The target is the succinyl-CoA transferase Rv0802c from Propionibacteriaceae.

Target sequence: MELAEIWPPDQLVITAGDLELKIISDDDLPDFVDLVLDGIHDPDFMPFGVPWTAAPRDDLPANFVRFVWARRSQTSVDEWTLPFAVRRNGELVGTQDIKGKQFMITRSASTGSWLGRRFHGNRIGTRMRQAVCAFAFDELGAVEITSGAFTDNAPSLGVSRNVGYQPNGLQRTVRNGVAADHQLLRLIPQTFNRGDPLTVRGAEAVRRFLKIEE

Starting binder: DDAFFDDEDPEFWYFMLQLMLRSLRRRLRRLLKELGDGPNPEIRKEIEKVQKQIREVLREIEEFRAQNGIQ

Computed backbone of the complex, before any changes:
């Protein structure tokens, strides 16, 4: 019995132009560690609400692996994460996720992502977000997709505008022990700017696994 | 260009914060052991940096617990 038969998300493949999105596998982990150590963002700017990239560098490899395994083990019908490895022409560029909590009631999904710093400025962030949002709307039946970014995270806010997210309020929060404003964002099908046409394989098995019905 | 963090996964954030705290405390213990026998301004500077990070992470953990009724 293959793992993808036991855990259907492992057979899910989203293709959008030269991008391929597949659920992060253990075989991806060495490449992810290399990318994290190469750099995700300017060390003087913390884009994440949890400053995991500022942990000691000797601990980052195992911490990242533990994050992937924990998210995988915590996925359930009531609260799930589909965390994709994003590859462009076979090269790992970052990650894009889609998350659902009580999705059959809310039909609301949320997104998070990051790109390796050397891949910034090439519209990959916009394209990978467009791909996962199209998947969530077309294959999972989401009615809205939410996201958020700190107000000083101009690259992230730019991607969100390009995808069609609209401002959905500000939240005062803490970042690195200091007050910061977090811009809440909401995407609906009417404002969604679609990107590359998608080819999706394995969506039906994922819907069955997560108990997602019409 | 994209470094999003989504506020709608608080149990996972709490897990991440706790793992980060363990990593920082482990690093601090190693630095204190290296410092033990002599002055080293580079090690002392790193200790101060790690202690600041620990205080920041603890503050975030406390905020999460208060907002979610944990403990």
């Amino acid at each position: 019995m293959e793992l993808a038969e036991i855990w259907p998300p492992d057979q899910l493949v989203i293709t959008a132009g030269d991008l391929e999105l597949k659920i992060i596998s253990d075989d991806d982990l060495p490449d992810f560690v290399d990318l994290v150590l190469d750099g995700i963002h300017d060390p003087d700017f913390m884009p994440f609400g949890v400053p995991w990239t500022a942990a000691p560098r000797d601990d980052l490899p195992a911490n990242f692996v533990r994050f992937v395994w924990a998210r995988r083990s915590q996925t359930s019908v009531d609260e799930w994460t589909l965390p994709f490895a994003v590859r462009r022409n076979g090269e790992l560029v970052g990650t894009q996720d889609i998350k659902g909590k009580q999705f059959m009631i809310t039909r609301s999904a949320s997104t998070g992502s990051w790109l390796g710093r050397r891949f910034h400025g090439n519209r990959i962030g916009t394209r990978m977000r467009q791909a996962v949002c199209a998947f969530a709307f077309d294959e999972l039946g989401a009615v809205e997709i939410t996201s958020g970014a700190f107000t000083d995270n101009a690259p992230s806010l730019g991607v969100s505008r390009n995808v069609g997210y609209q401002p959905n309020g500000l939240q005062r929060t803490v970042r690195n022990g200091v007050a910061a404003d977090h811009q809440l964002l909401r995407l609906i099908p009417q404002t969604f700017n679609r990107g590359d046409p998608l080819t999706v394989r394995g969506a039906e098995a994922v819907r069955r696994f997560l108990k997602i019905e019409e | 260009d994209d470094a999003f963090f989504d506020d709608e996964d608080p149990e996972f954030w709490y897990f991440m914060l706790q793992l980060m705290l363990r990593s920082l405390r482990r690093r601090l213990r190693r630095l204190l052991k290296e410092l033990g026998d002599g002055p080293n301004p580079e090690i002392r500077k790193e200790i101060e940096k790690v202690q600041k990070q620990i205080r920041e992470v603890l503050r975030e953990i406390e905020e999460f617990r208060a907002q979610n009724g944990i403990q």

All structures and effects of sequence changes described here were computationally predicted, not measured.

The first step was E56Q, in the binder's second helix, where the glutamate lay against target loop residues N176 and G177. Predicted binding was about the same, and the substitution was dropped. The glutamine hydrogen-bonded to the N176 backbone, but neither that bond nor removing the charge brought an evident gain.

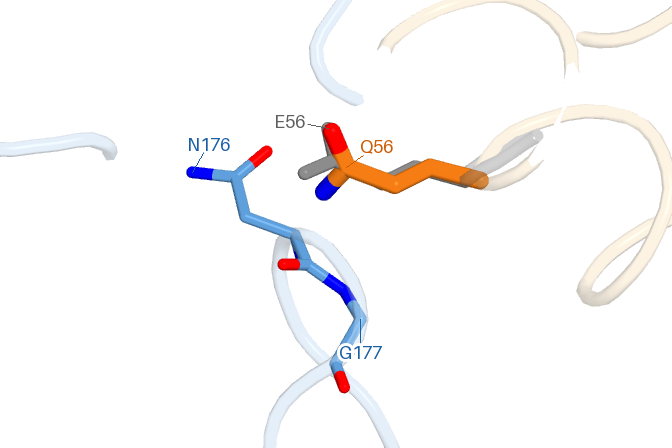
E56Q beside target N176 and G177, with the old side chain gray, the new one orange and target residues blue. Throughout, dashed lines are the polar contacts of just the one model drawn; the discussion ignores those that don't recur across predictions.

Next came F4K and R27K. In the binder's N-terminal loop, F4 touched target R129, A149 and S156 and formed a backbone hydrogen bond with S113; R27, in the first helix, rested on target P56. The pair was predicted to be harmless, but was not kept. K4 lost the packing yet retained the backbone bond, and K27 still reached P56, so neither original side chain seemed essential.

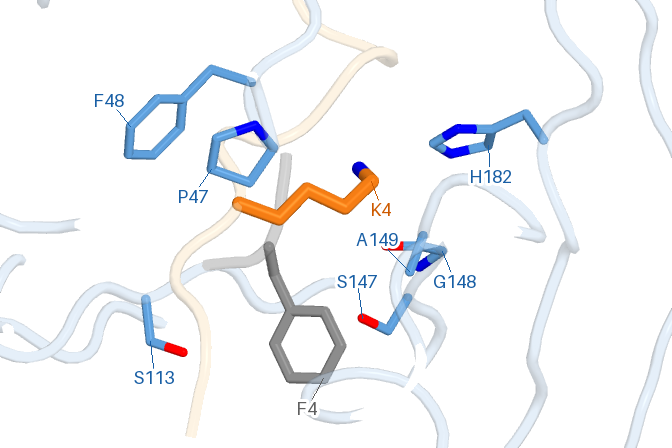
F4K near target F48, S113 and A149.

E8L and R26M replaced a loop glutamate that grazed target S110 and T146 and a helical arginine salt-bridged to target D59. This variant came out behind in the prediction. L8 found target F67, but M26 made no lasting contact, and binder Q53 lost its hydrogen bond to the target's A54 backbone. The broken salt bridge may have outweighed the new packing.

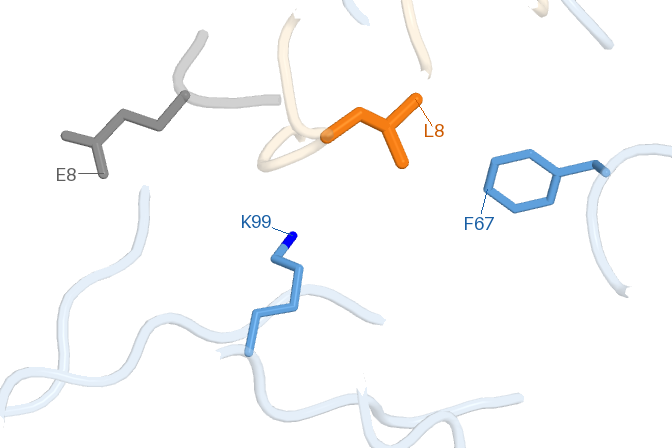
E8L near target F67 and K99, with the old binder overlaid on the new pose.

F4E changed the loop phenylalanine again, alongside D7A at an aspartate with no stable target contact. The predicted effect was neutral, and the starting design stayed. E4 kept the bond to target S113 and added one to the G148 backbone, while A7 brushed target K99. In this pose, backbone pairing apparently mattered more than the ring.

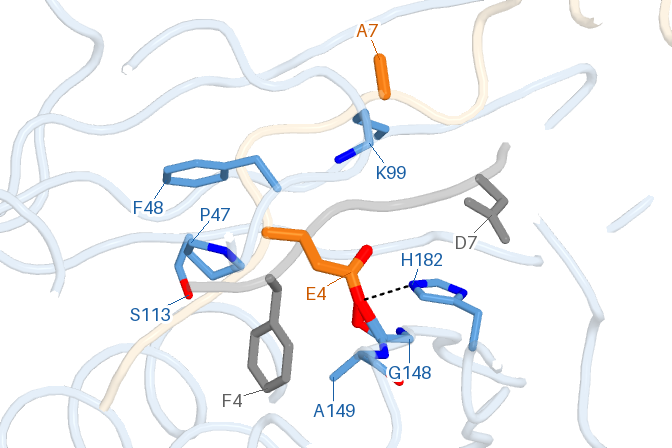
F4E and D7A near target K99, S113 and G148.

The following step combined F5Y and S23R. Loop residue F5 lay on target F48, while S23, in the first helix, sat against target D59 and hydrogen-bonded to N63. Predicted binding was far weaker, and the binder could not be placed reliably. Arginine may be too bulky for the serine's close-fitting site, though the tyrosine could also be responsible.

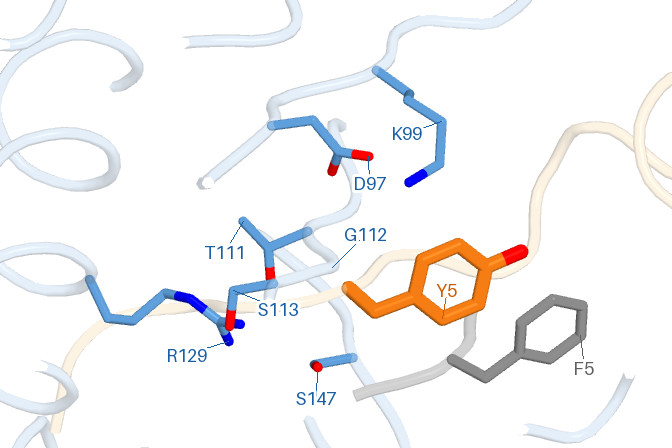
F5Y near target D97, K99 and S113, with the variant overlaid on the earlier pose.

D1S altered the binder's first residue, which lightly touched target L115, H120, G121 and P155. It came out ahead in the prediction and became the best design so far. The serine only skimmed H120. Binder F15 and S23 gained contacts with target R66 and P56, but those had also appeared in variants that did not improve, so the contacts leave the gain unexplained.

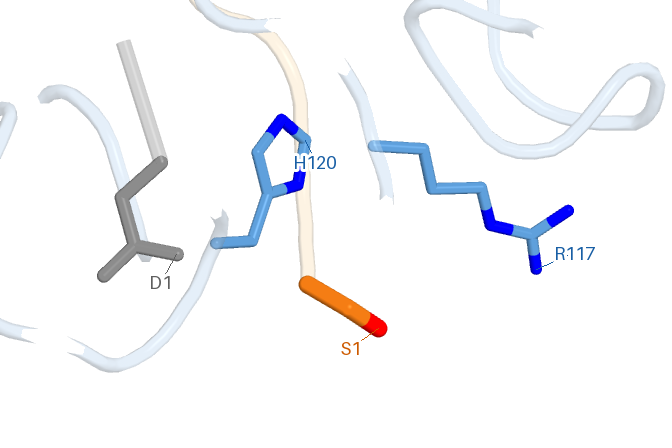
D1S near target R117 and H120, with the old binder overlaid on the new pose.

L24G removed a first-helix side chain that rested on target P56. It was predicted to be severely harmful, leaving no trustworthy binding arrangement. Glycine offers the proline no hydrophobic cover and tends to destabilize helices, and both effects probably contributed.

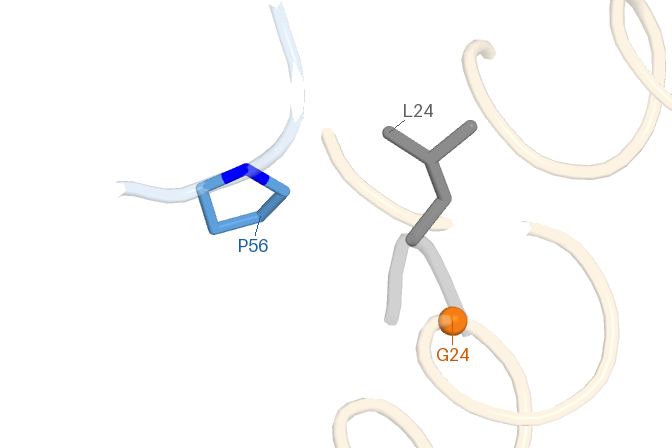
L24G opposite target P56.

A3D, R27Y and E56N were then made together. A3 had grazed target P47, H120 and N153, R27 lay on target P56, and E56 on target N176. The set was expected to enhance affinity and was carried forward. The binder shifted: D3 skirted target F48 and S113, Y27 stayed on P56, and N56 hydrogen-bonded to the N176 backbone. Binder D2 also gained a salt bridge to target R129. That bridge, or an aromatic ring against proline, could explain the gain, but no substitution was isolated.

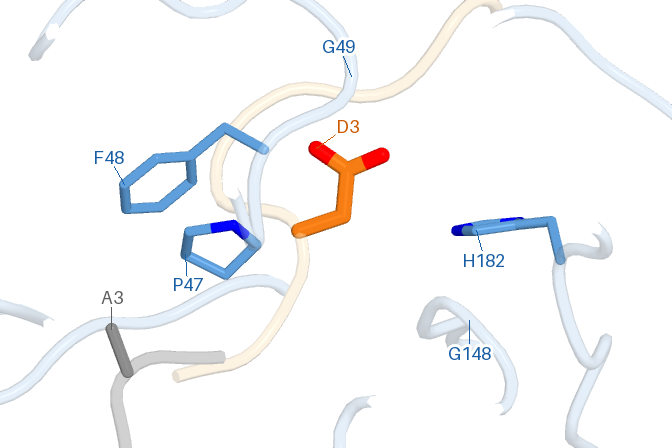
A3D near target P47, F48 and G148, with the old binder overlaid on the new pose.

F4V and L24H followed. By now F4 nestled among target F48, R71, T95 and W114, while L24 still covered target P56. The predicted effect was negative. V4 bonded to the target's S113 backbone but lost the packing, and H24 touched target A55 and P56. Either the smaller loop residue or a more polar partner for the proline could have been costly.

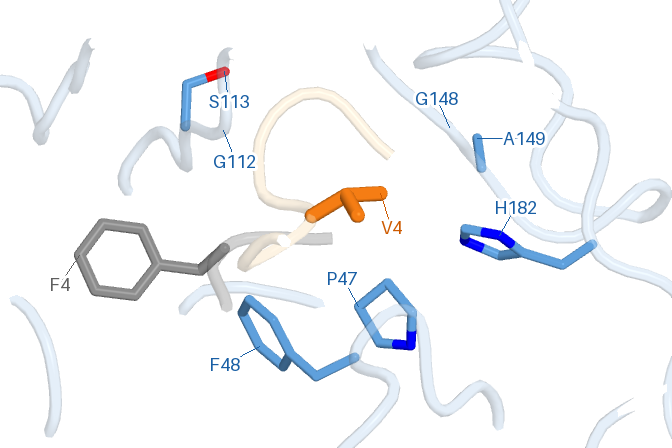
F4V near target F48, S113 and A149.

N56L replaced the asparagine bonded to the target's N176 backbone. It was expected to reduce affinity. The leucine made only glancing contact with target N176 and G177, the pose moved, and binder R30 lost a salt bridge to target D58. With glutamate, glutamine and asparagine all tolerated, this site seems to prefer polar side chains.

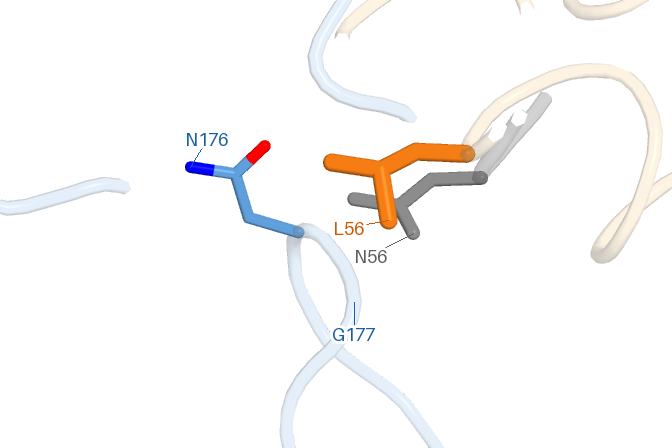
N56L beside target N176 and G177.

F5G and D9N both lay in the binder's loop, where F5 now touched target W52 and D9 sat near the similarly charged target E79. Predicted binding was stronger, and this became the best design so far. G5 had no persistent contact, N9 settled against E79, and binder D3 gained a hydrogen bond to the target's G148 backbone. Relief of charge repulsion, a more flexible loop, or both may have helped.

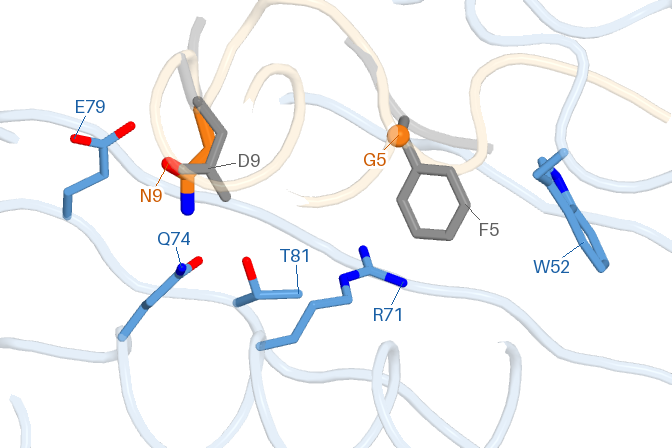
D9N and F5G near target W52, R71 and E79.

The next step paired F4G with L17A. F4 was then surrounded by target F48, W52, F64, T95 and W114, and L17, in the first helix, lay on target V50. The variant fell behind in the prediction. G4 only brushed the target strand around S113, A17 scarcely reached V50, and the binder shifted. Lost hydrophobic packing at either site is a likely cause.

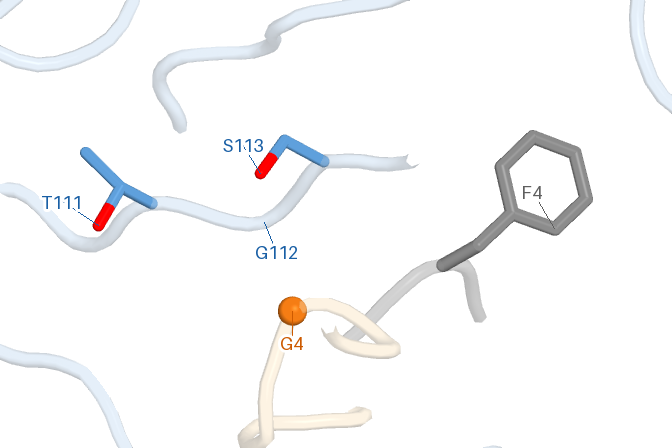
F4G near target T111, G112 and S113, with the old binder overlaid on the new pose.

D2N, M16Q and M20Y came together. D2 salt-bridged to target R129 and hydrogen-bonded to S113 and S156. In the first helix, M16 lay on target V50, W52 and F67, and M20 on target P51, A54 and A55. The predicted effect was strongly negative. In the shifted pose, N2 lost the aspartate's bonds, Y20 lost A54, and Q16 held a polar amide against the same hydrophobic patch. Any of these could have contributed.

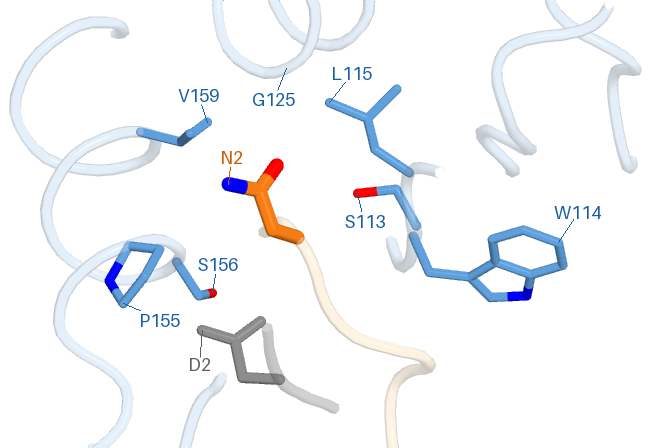
D2N near target S113, P155 and S156, with the old binder overlaid on the new pose.

M16Q was then tried alone, replacing the methionine on target V50, W52 and F67. Predicted binding was weaker, though less drastically than with all three substitutions. Glutamine kept those neighbors, but the pose moved and binder D2 lost its bonds to target S113 and R129. An amide probably suits this nonpolar patch poorly, even though it fits.

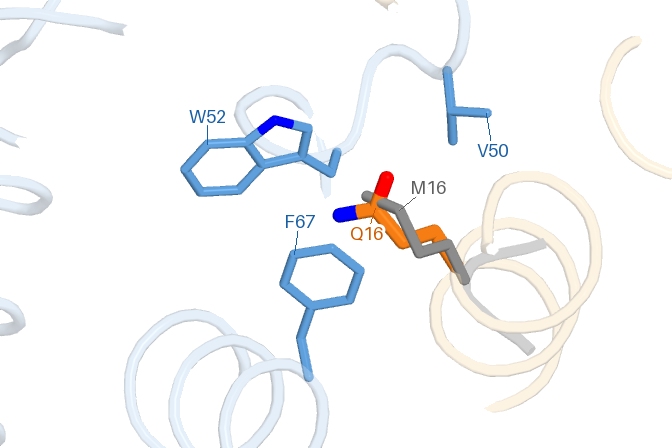
M16Q against target V50, W52 and F67.

D2S and M20F revisited the aspartate paired with target R129 and the methionine over target P51, A54 and A55. The prediction hardly changed, and neither was kept. F20 preserved the methionine's contacts. S2 hydrogen-bonded to target I40 and N153, while binder D3 took over the pairing with target S113, suggesting that the loop could compensate by rearranging.

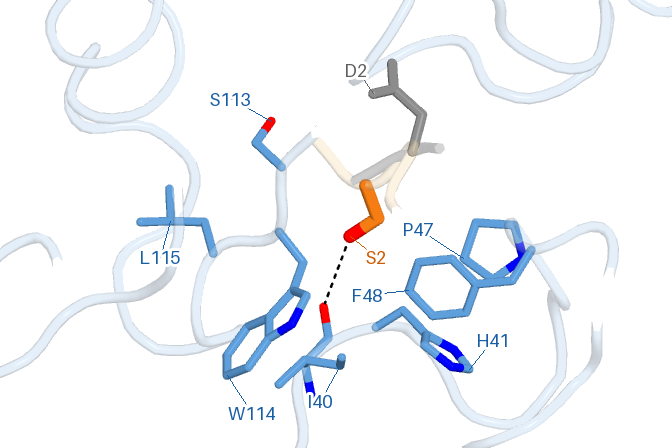
D2S near target I40, P47 and F48.

D2N returned with D6G, changing the aspartate at target R129 and another that just reached target K99. The pair was predicted to be helpful and was kept. N2 hydrogen-bonded to target I40, L115 and N153 and lay against P47 and W114, while G6 grazed target S110 and S147. Binder S1 and D3 now bonded to target S113, with D3 also holding R129. The glycine may have let the loop settle this way, though the two effects were not separated.

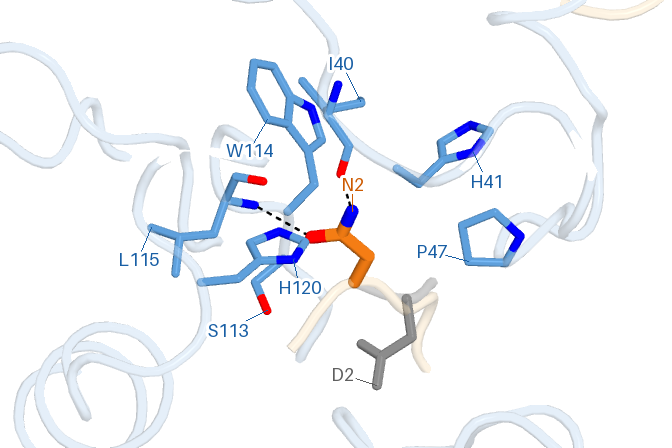
D2N near target I40, P47, W114 and L115.

This was the best design overall, carrying D1S, D2N, A3D, F5G, D6G, D9N, R27Y and E56N. It came out far ahead of the start, with a confidently predicted interface.

Final binder: SNDFGGDENPEFWYFMLQLMLRSLRRYLRRLLKELGDGPNPEIRKEIEKVQKQIRNVLREIEEFRAQNGIQ

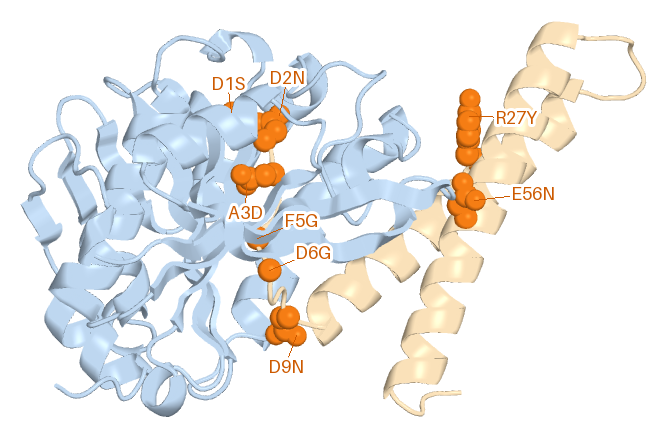
The whole final complex, with the target pale blue, the binder pale orange and side chains that differ from the start as orange spheres.

For this target, the predictions favor a hydrophobic first-helix face, with binder F12, W13, F15, M16, L17, L19 and M20 covering the surface around target V50, P51 and F67, and L24 and Y27 on target P56. The clearest single-substitution evidence argues against glycine at 24 and glutamine at 16. Paired substitutions suggest keeping a small polar residue at 23 and R26 opposite target D59. Position 56 does best in the predictions with a polar side chain facing target N176.

In the binder's N-terminal loop, the predictions favor small or polar residues that bond along the target's S113 strand, an aspartate within reach of target R129, and a neutral residue beside target E79. Glycines at 5 and 6 accompanied predicted gains. F4 was replaceable early on, but once the loop had moved, variants that shrank it fell behind, so a large hydrophobic residue is the safer choice there.